# Binder Edits on a FAS1 Domain, Residue by Residue

The target was a FAS1 domain-containing protein from the rotifer *Rotaria socialis*. The binder was a minibinder of 63 residues. Every structure and every verdict on binding here was computed; nothing was measured in the laboratory.

Target sequence: MFVVNVFAPIDAAFNKLPSGTLDNLLKPENRLLFITVLTYHVIGGREYTSTRLLVTKPPFNLTTLEGNTTSITLSGNNLKINDAIIIIADVLATNGIIHVLDTVLLPPSRQQDADQQTIYLCIMVIS

Starting binder: MSREEKAKLLGELFLGFAKVAIALAAGESPEEAREKFKRKFGPKEENPDELFDDFYKELEKLQ

The predicted pose of the binder on its target:
């Protein structure tokens, strides 16, 4: 048994994805890209309730299952992870926490947004 | 498919992944989690066992 934090976007959040990203995530040949995005929404280690996030005093970073970091910030009364607002916090599961997001988290790559998507796709083709 | 339908499908697949993650975190065996996943997504997914294996391989790292 272990602890899992899942940052779960609503369906409408997927509608906000950049042109082409939505289509690419659905392609069976791009399954590794999809897995990479999914694991960027998962954080293990300990339960990160909204209270714990606030007590840790944003801004700070958390490392995802994917391996890259996310930035936890506080904007007014909104807890955010990267650009996504946590719209429903602290949905408790048996061994973890679900936080509901208004935006899909996309893993960073080395460069600009377009280059980031290209780099991930190139890695998937090689693999 | 419309953009809305594509977004809904991705949301459903994401939910499937999240359910696998929670089941494994709660101590369910990979076999139990796989069967639950396949019950929901088996008719919709061409290779549900391969998708589950990809999920499990990554989620296993949290243990």
């Amino acid at each position: 048994m272990f602890v899992v934090n899942v940052f779960a976007p609503i369906d409408a959040a997927f509608n906000k994805l950049p042109s082409g990203t939505l289509d690419n995530l659905l392609k069976p040949e791009n399954r590794l890209l999809f897995i990479t995005v999914l694991t960027y929404h998962v954080i293990g280690g300990r339960e990160y309730t909204s209270t714990r996030l606030l007590v840790t005093k944003p801004p700070f970073n958390l490392t995802t299952l994917e391996g890259n970091t996310t930035s936890i910030t506080l904007s007014g009364n909104n807890l955010k992870i990267n650009d996504a607002i946590i719209i429903i916090a602290d949905v408790l599961a048996t061994n973890g926490i679900i936080h509901v997001l208004d935006t899909v988290l996309l893993p960073p790559s080395r460069q600009q947004d377009a280059d980031q998507q290209t780099i991930y796709l190139c890695i998937m083709v090689i693999s | 498919m419309s953009r809305e339908e594509k977004a809904k499908l991705l949301g459903e697949l994401f939910l499937g992944f999240a359910k696998v993650a929670i089941a494994l975190a709660a101590g369910e065996s990979p076999e139990e989690a796989r069967e639950k996943f396949k019950r929901k997504f088996g008719p919709k997914e061409e290779n549900p066992d391969e998708l589950f294996d990809d999920f499990y391989k990554e989620l296993e790292k949290l243990q």

In the starting model, helix 1 of the binder did most of the work. Near its beginning, R3 and K6 met the polar edge of the site around target N15 and D23. L10, L13, F14 and F17 then covered a greasy surface that included target F14, L22, L26, F34 and L38. Further along, I22, L24 and A25 reached target F2, A93 and I98. Helix 3 added a second face, with L51, D54, F55, E58 and L62 lying near target R31, I35, T39 and L65.

Each variant below was built on the best design so far and compared with it.

## L10W

Binder L10 sat among target F14, L22, L25, L26 and F34, an almost wholly hydrophobic pocket. The edit replaced leucine with the larger, aromatic tryptophan.

Once the L10W variant was considered, binding was expected to decrease relative to the best design so far, which stayed unchanged. W10 kept all five contacts and added an H-bond to the backbone of L22, but nearby R3 lost L22 and K6 lost L26. Tryptophan's bulk may have been more than this filled pocket could take without disturbing its neighbors.

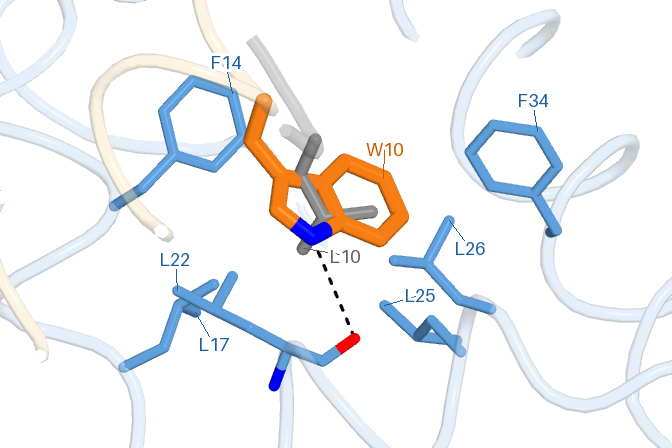
Close-up of L10W, with the old side chain gray, the new one orange, and target F14, L17, L22, L25, L26 and F34 blue. Throughout, dashed lines are the polar contacts of just the one model drawn; the text follows the consensus of the predictions, so the two can differ.

## K6Y

Binder K6 packed against target L22 and L26 and formed a salt bridge with target D23. Tyrosine is also long, but it is aromatic and uncharged.

K6Y was predicted to weaken binding, and K6 was retained. Y6 still packed on L22, L26 and D23, so what disappeared was the salt bridge. The likely reason is that contact alone did not replace a positive charge facing an aspartate.

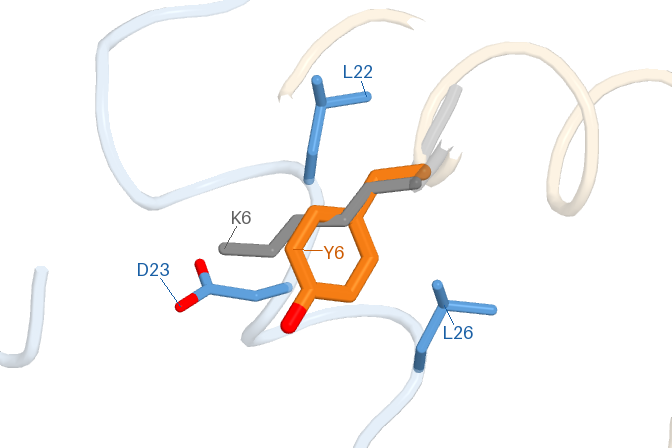
Close-up of K6Y beside target L22, D23 and L26.

## E58S

Binder E58, on helix 3, packed against target I35 and T39. Serine is much shorter and carries no charge.

E58S appeared beneficial to binding in the predictions, and the variant became the best design so far. S58 made only slight contact with I35, T39 and L65, while F17 gained T39 and K61 gained an H-bond to the backbone of L65. Fewer contacts at position 58 thus went with a better prediction, perhaps because a charged side chain no longer had to lie against isoleucine.

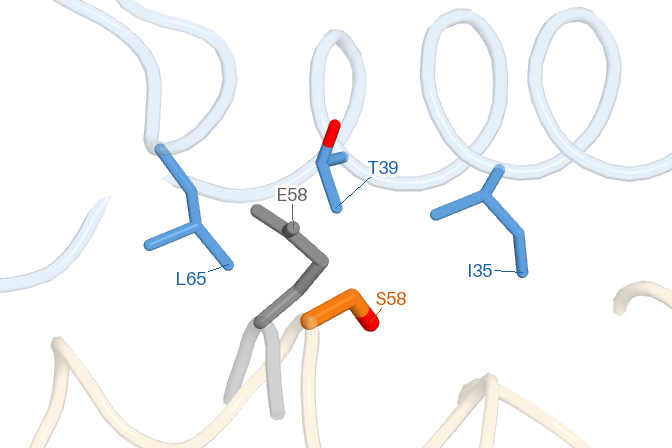
Close-up of E58S beside target I35, T39 and L65.

## A7S

Binder A7 packed on target F14 and N15. Serine is only slightly larger than alanine, and it brings a hydroxyl.

The predicted effect of A7S on binding was null, so A7 stayed. S7 kept both contacts and added an H-bond to the backbone of N15. One extra polar contact, at a spot already served by R3, may simply have added little.

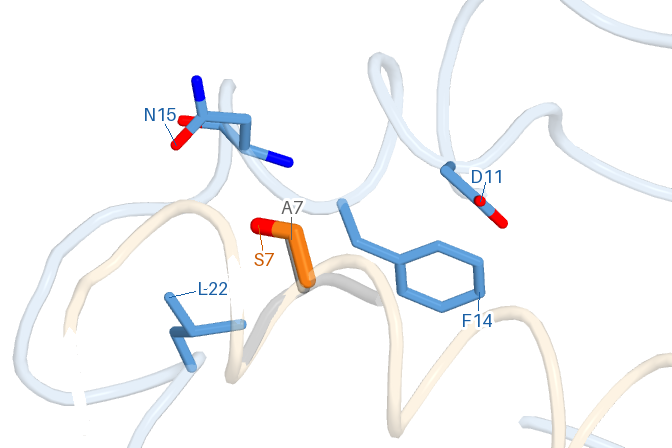
Close-up of A7S beside target D11, F14, N15 and L22.

## E4L/L51F/L62V

Three edits came together. Binder E4 only grazed target N15, L51 packed on target R31, and L62 packed on target F2 and L65. The first became leucine, the second a larger aromatic, and the third a shorter hydrophobic residue.

Once the E4L/L51F/L62V variant was considered, binding was expected to decrease by a large margin, and none of the edits was kept. F51 actually gained F34 and I35, and L4 touched no more than E4 had. V62 lost F2 and kept only a weak touch on L65; its shorter side chain is a plausible contributor, but the three effects cannot be separated.

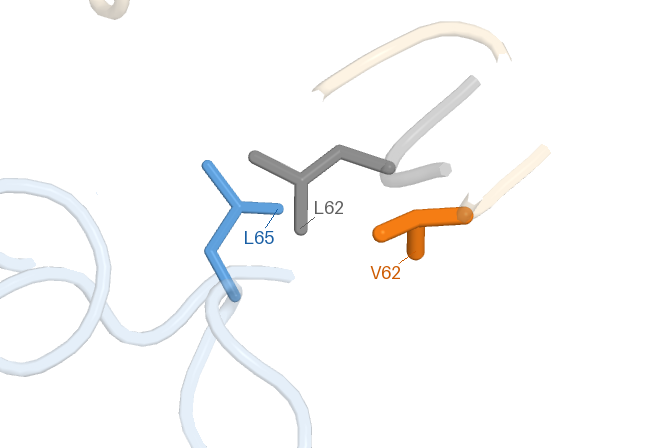
Close-up of L62V beside target L65, with the old binder laid onto the new pose.

## E4A/L10N/L62V

Here E4 became alanine, L10 became asparagine, and L62 again became valine. The old contacts were as before: E4 at the margin by target N15, L10 in the greasy pocket, and L62 on target F2 and L65.

E4A/L10N/L62V was predicted to weaken binding greatly, and the best design so far stood. The model did not settle on a trustworthy placement, so there are no new contacts to read. Polar asparagine suits a hydrophobic pocket poorly, which may have contributed, though no single edit can be blamed.

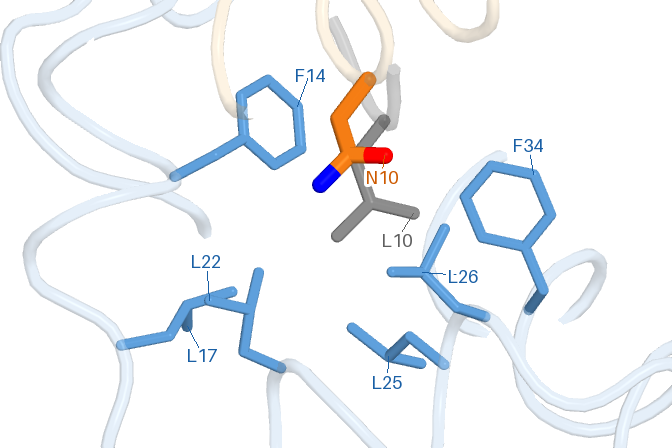
Close-up of L10N beside target F14, L17, L22, L25, L26 and F34, with the variant laid onto the earlier design's pose.

## A7E

Position 7, next to target F14 and N15, was edited again, this time from small alanine to long, negatively charged glutamate.

A7E appeared inconsequential for binding by prediction, and A7 was kept. E7 packed on the same two residues. Around it, R3 gave up its contacts with the N15 side chain and gained an H-bond to the backbone of target F14. Those changes may have roughly offset each other.

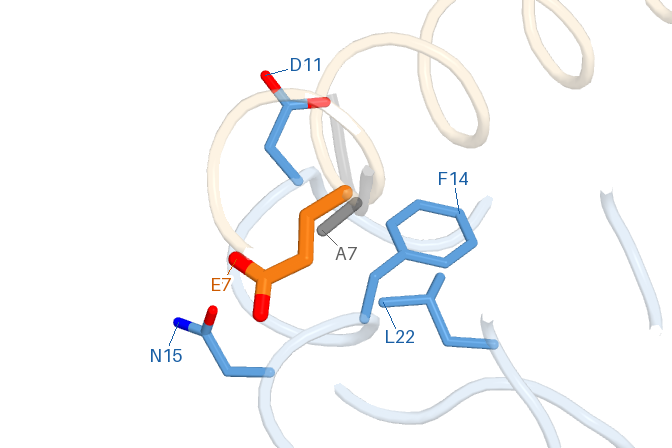
Close-up of A7E beside target D11, F14, N15 and L22.

## G11S/L15F/I22V

These three edits all lay on helix 1. Binder G11 lightly touched target D11 and F14, L15 had no steady contact, and I22 packed on target A93 and I98. They became a small polar residue, a large aromatic, and a slightly smaller hydrophobic one.

The predicted effect of G11S/L15F/I22V on binding was favorable, and all three edits were carried forward in the new best design so far. S11 H-bonded to the backbone of P9 and D11, F15 packed on A8 and V100, and V22 kept its contacts while adding G96. New contacts at all three positions probably helped, but this variant does not show how much each one gave.

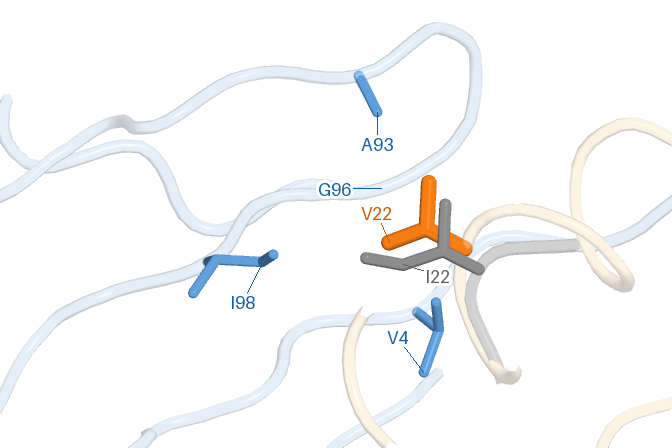
Close-up of I22V beside target V4, A93, G96 and I98.

## A7E, with S11 in place

The same glutamate edit was made in the new background. A7 still packed on target F14 and N15, but S11 now sat one helical turn away.

Once this A7E variant was considered, binding was expected to decrease relative to the best design so far, so alanine stayed. E7 again kept both contacts. R3 again lost the N15 side chain, and this time S11 also lost its H-bond to the backbone of P9. That bond did not exist in the earlier background, which may be why the same edit was predicted to cost more here.

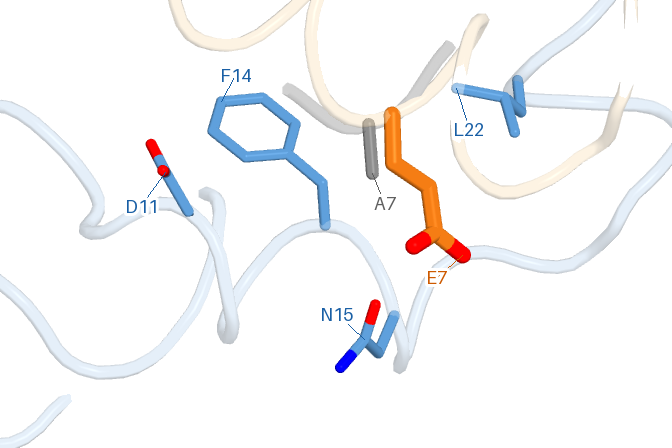
Close-up of A7E in this background beside target D11, F14, N15 and L22.

## S11D/A25L/E50N

S11 H-bonded to the backbone of target P9 and D11. The backbone of A25 H-bonded to F2 and N95, while its small side chain packed closely there. E50 held a salt bridge with target R31. The edits were to aspartate, leucine and asparagine.

S11D/A25L/E50N was predicted to weaken binding by a large margin, and none was adopted. No reliable placement emerged, so the new contacts are unknown. An acid near target D11, extra bulk at 25 and a lost charge at 50 are all reasonable suspects, and nothing here separates them.

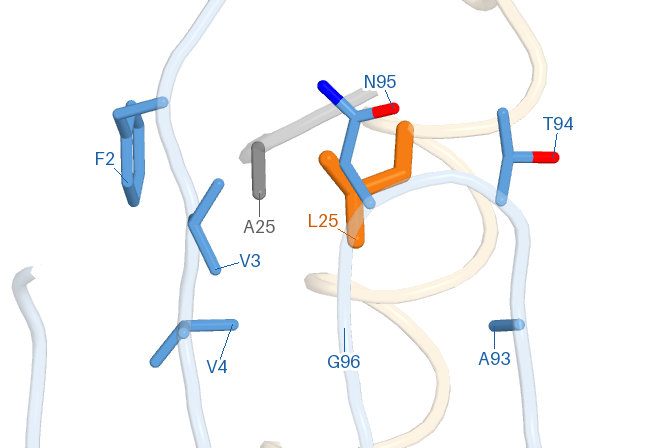
Close-up of A25L beside target F2, V3, V4, A93, T94, N95 and G96, with the variant laid onto the earlier design's pose.

## K8R

Binder K8 lay at the margin, only brushing target D11. Arginine keeps the positive charge on a different side chain.

K8R appeared inconsequential for binding in the predictions, and K8 remained. R8 also just brushed D11. Elsewhere, E50 lost its salt bridge with R31 and F17 lost F34, while F55 gained F34 and I35. Like charge for like charge at a marginal position probably changed little.

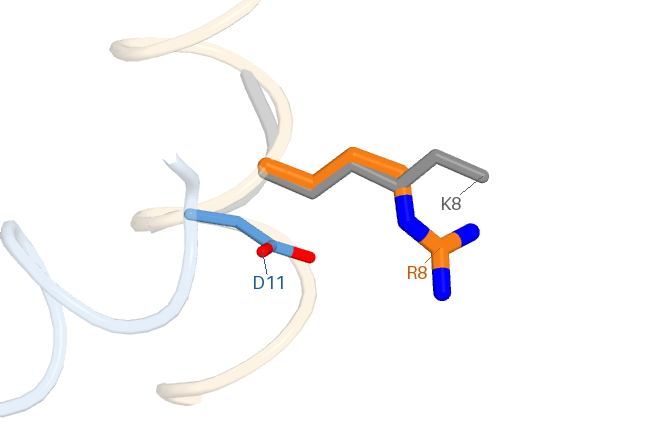
Close-up of K8R beside target D11.

## R3M/A26L/F55V

R3 H-bonded to the backbone of target N15 and L17 and to the side chains of N15 and S19. A26 barely met target M1, T94 and N95. F55 packed on target L38, T39 and V42. They became methionine, leucine and valine.

The predicted effect of R3M/A26L/F55V on binding was strongly unfavorable, and the original residues stayed. M3 packed on S19 and L22 without any H-bonds, L26 gained packing on T94 and N95, and V55 reached only I35. The lost polar bonds at 3 and the lost aromatic surface at 55 could both have mattered; their shares are unknown.

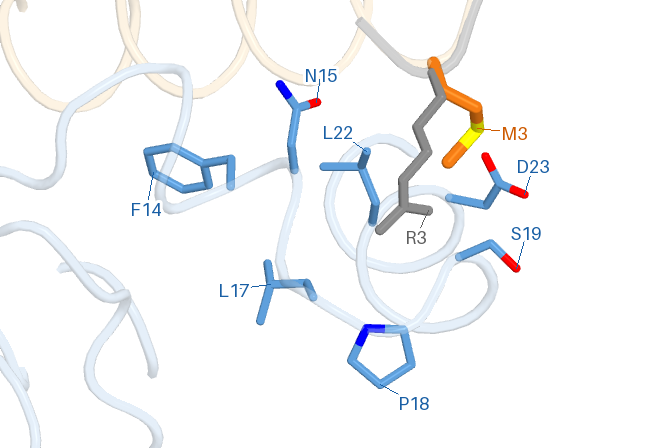
Close-up of R3M beside target F14, N15, L17, P18, S19, L22 and D23.

## R3N/A18V/Q63S

R3 was edited again, to shorter, uncharged asparagine. A18, which packed on target V6 and I98, became valine, and Q63, which packed on target F2, became serine.

Once the R3N/A18V/Q63S variant was considered, binding was expected to decrease, and no edit was kept. N3 touched only S19, V18 lost I98, and S63 still packed on F2. Asparagine was probably too short to replace arginine's H-bonds, though the other edits may have contributed.

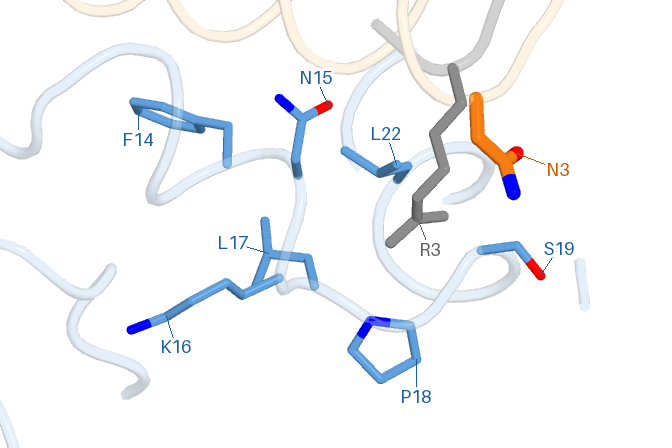
Close-up of R3N beside target F14, N15, K16, L17, P18, S19 and L22.

## F15Y/D54N/L62G

F15 packed on target A8 and V100, D54 on target I35, and L62 on target F2, G44 and L65. Tyrosine added a hydroxyl, asparagine removed a charge, and glycine removed a whole side chain.

F15Y/D54N/L62G was predicted to weaken binding greatly, and the best design so far stood. Y15 gained P9, including an H-bond to its backbone, but lost V100. N54 and G62 were left with faint contacts. Losing the hydrophobic side chain at 62 is a likely contributor, not an isolated cause.

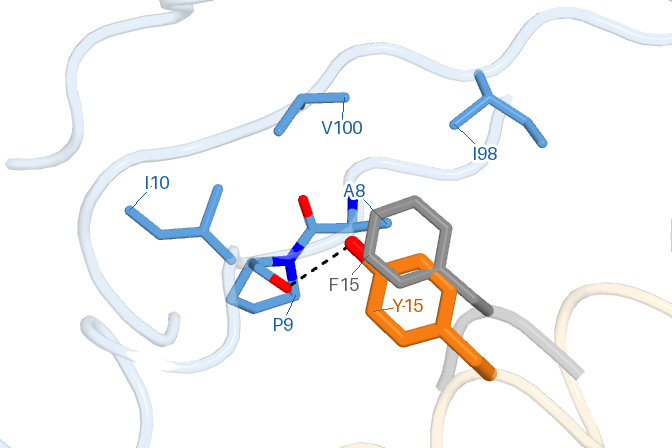
Close-up of F15Y beside target A8, P9, I10, I98 and V100.

## L24M

Binder L24 packed on target F2. Methionine is also hydrophobic, but more flexible.

L24M appeared detrimental to binding by prediction, so leucine stayed. M24 still packed on F2, so its own contact does not explain the result. Nearby V22 lost G96 and I98, which may be part of the answer.

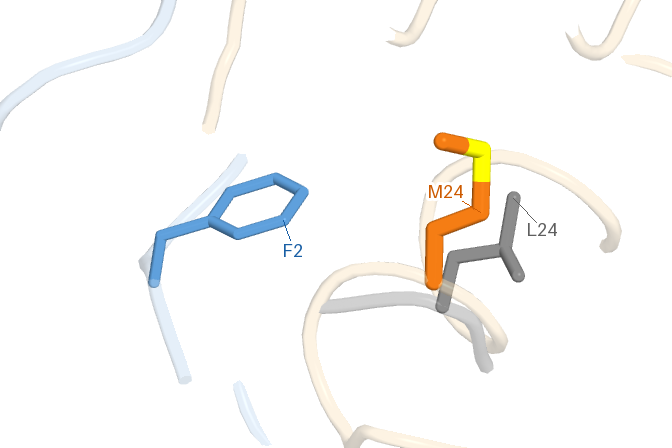
Close-up of L24M beside target F2.

## S11A

S11 H-bonded to the backbone of target P9 and D11 and packed on target I10, D11 and F14. Alanine is similar in size but has no hydroxyl.

The predicted effect of S11A on binding was unfavorable, and serine was kept. A11 still packed on D11 and F14, but both H-bonds and the I10 contact were gone. E50 also lost its salt bridge with R31, yet K8R had shown that same loss without a predicted penalty. The missing hydroxyl is therefore the likelier reason.

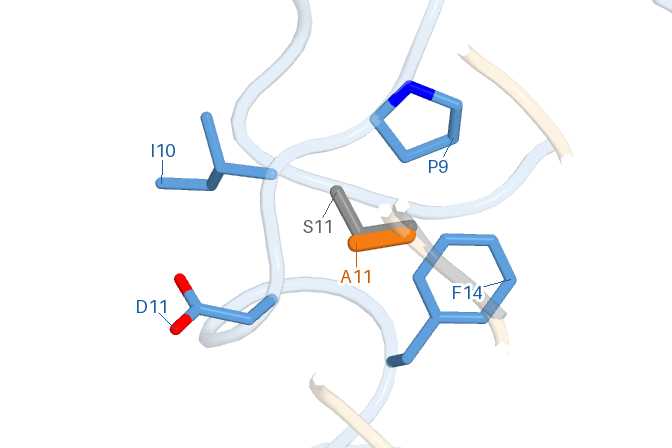
Close-up of S11A beside target P9, I10, D11 and F14.

## The final design

The overall best design carried E58S, G11S, L15F and I22V, and was predicted to bind far better than the starting binder.

Final binder: MSREEKAKLLSELFFGFAKVAVALAAGESPEEAREKFKRKFGPKEENPDELFDDFYKSLEKLQ

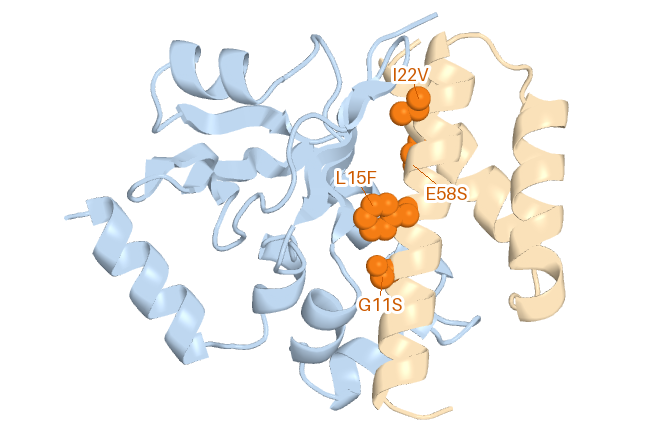
The whole final complex, with the target pale blue, the binder pale orange, and the side chains that differ from the start shown as orange spheres.

## What this target wants from a binder

The predictions favor a helix 1 that is polar at its start and hydrophobic along its length. At position 6, a positive charge facing target D23 is favored over an aromatic. At position 3, arginine's H-bonds around N15 and L17 look valuable, although both replacements came with other edits. At 10, leucine is favored over tryptophan, and asparagine fared badly in a combination.

Position 11 wants a small side chain with a hydroxyl, since removing that hydroxyl alone was predicted to hurt. Phenylalanine at 15 and valine at 22 belong to a favored set, but neither was tested alone. Leucine at 24 is favored over methionine, for reasons the contacts leave open. Position 7 tolerated small changes, but glutamate's effect depended on its neighbors.

On helix 3, serine is favored over glutamate at 58. Leucine at 62 is probably worth keeping: every variant that shortened it was predicted to be far worse, though always alongside other edits. The things to avoid are overfilling a packed pocket, giving up a well-placed charge or H-bond, and judging an edit by its number of contacts alone.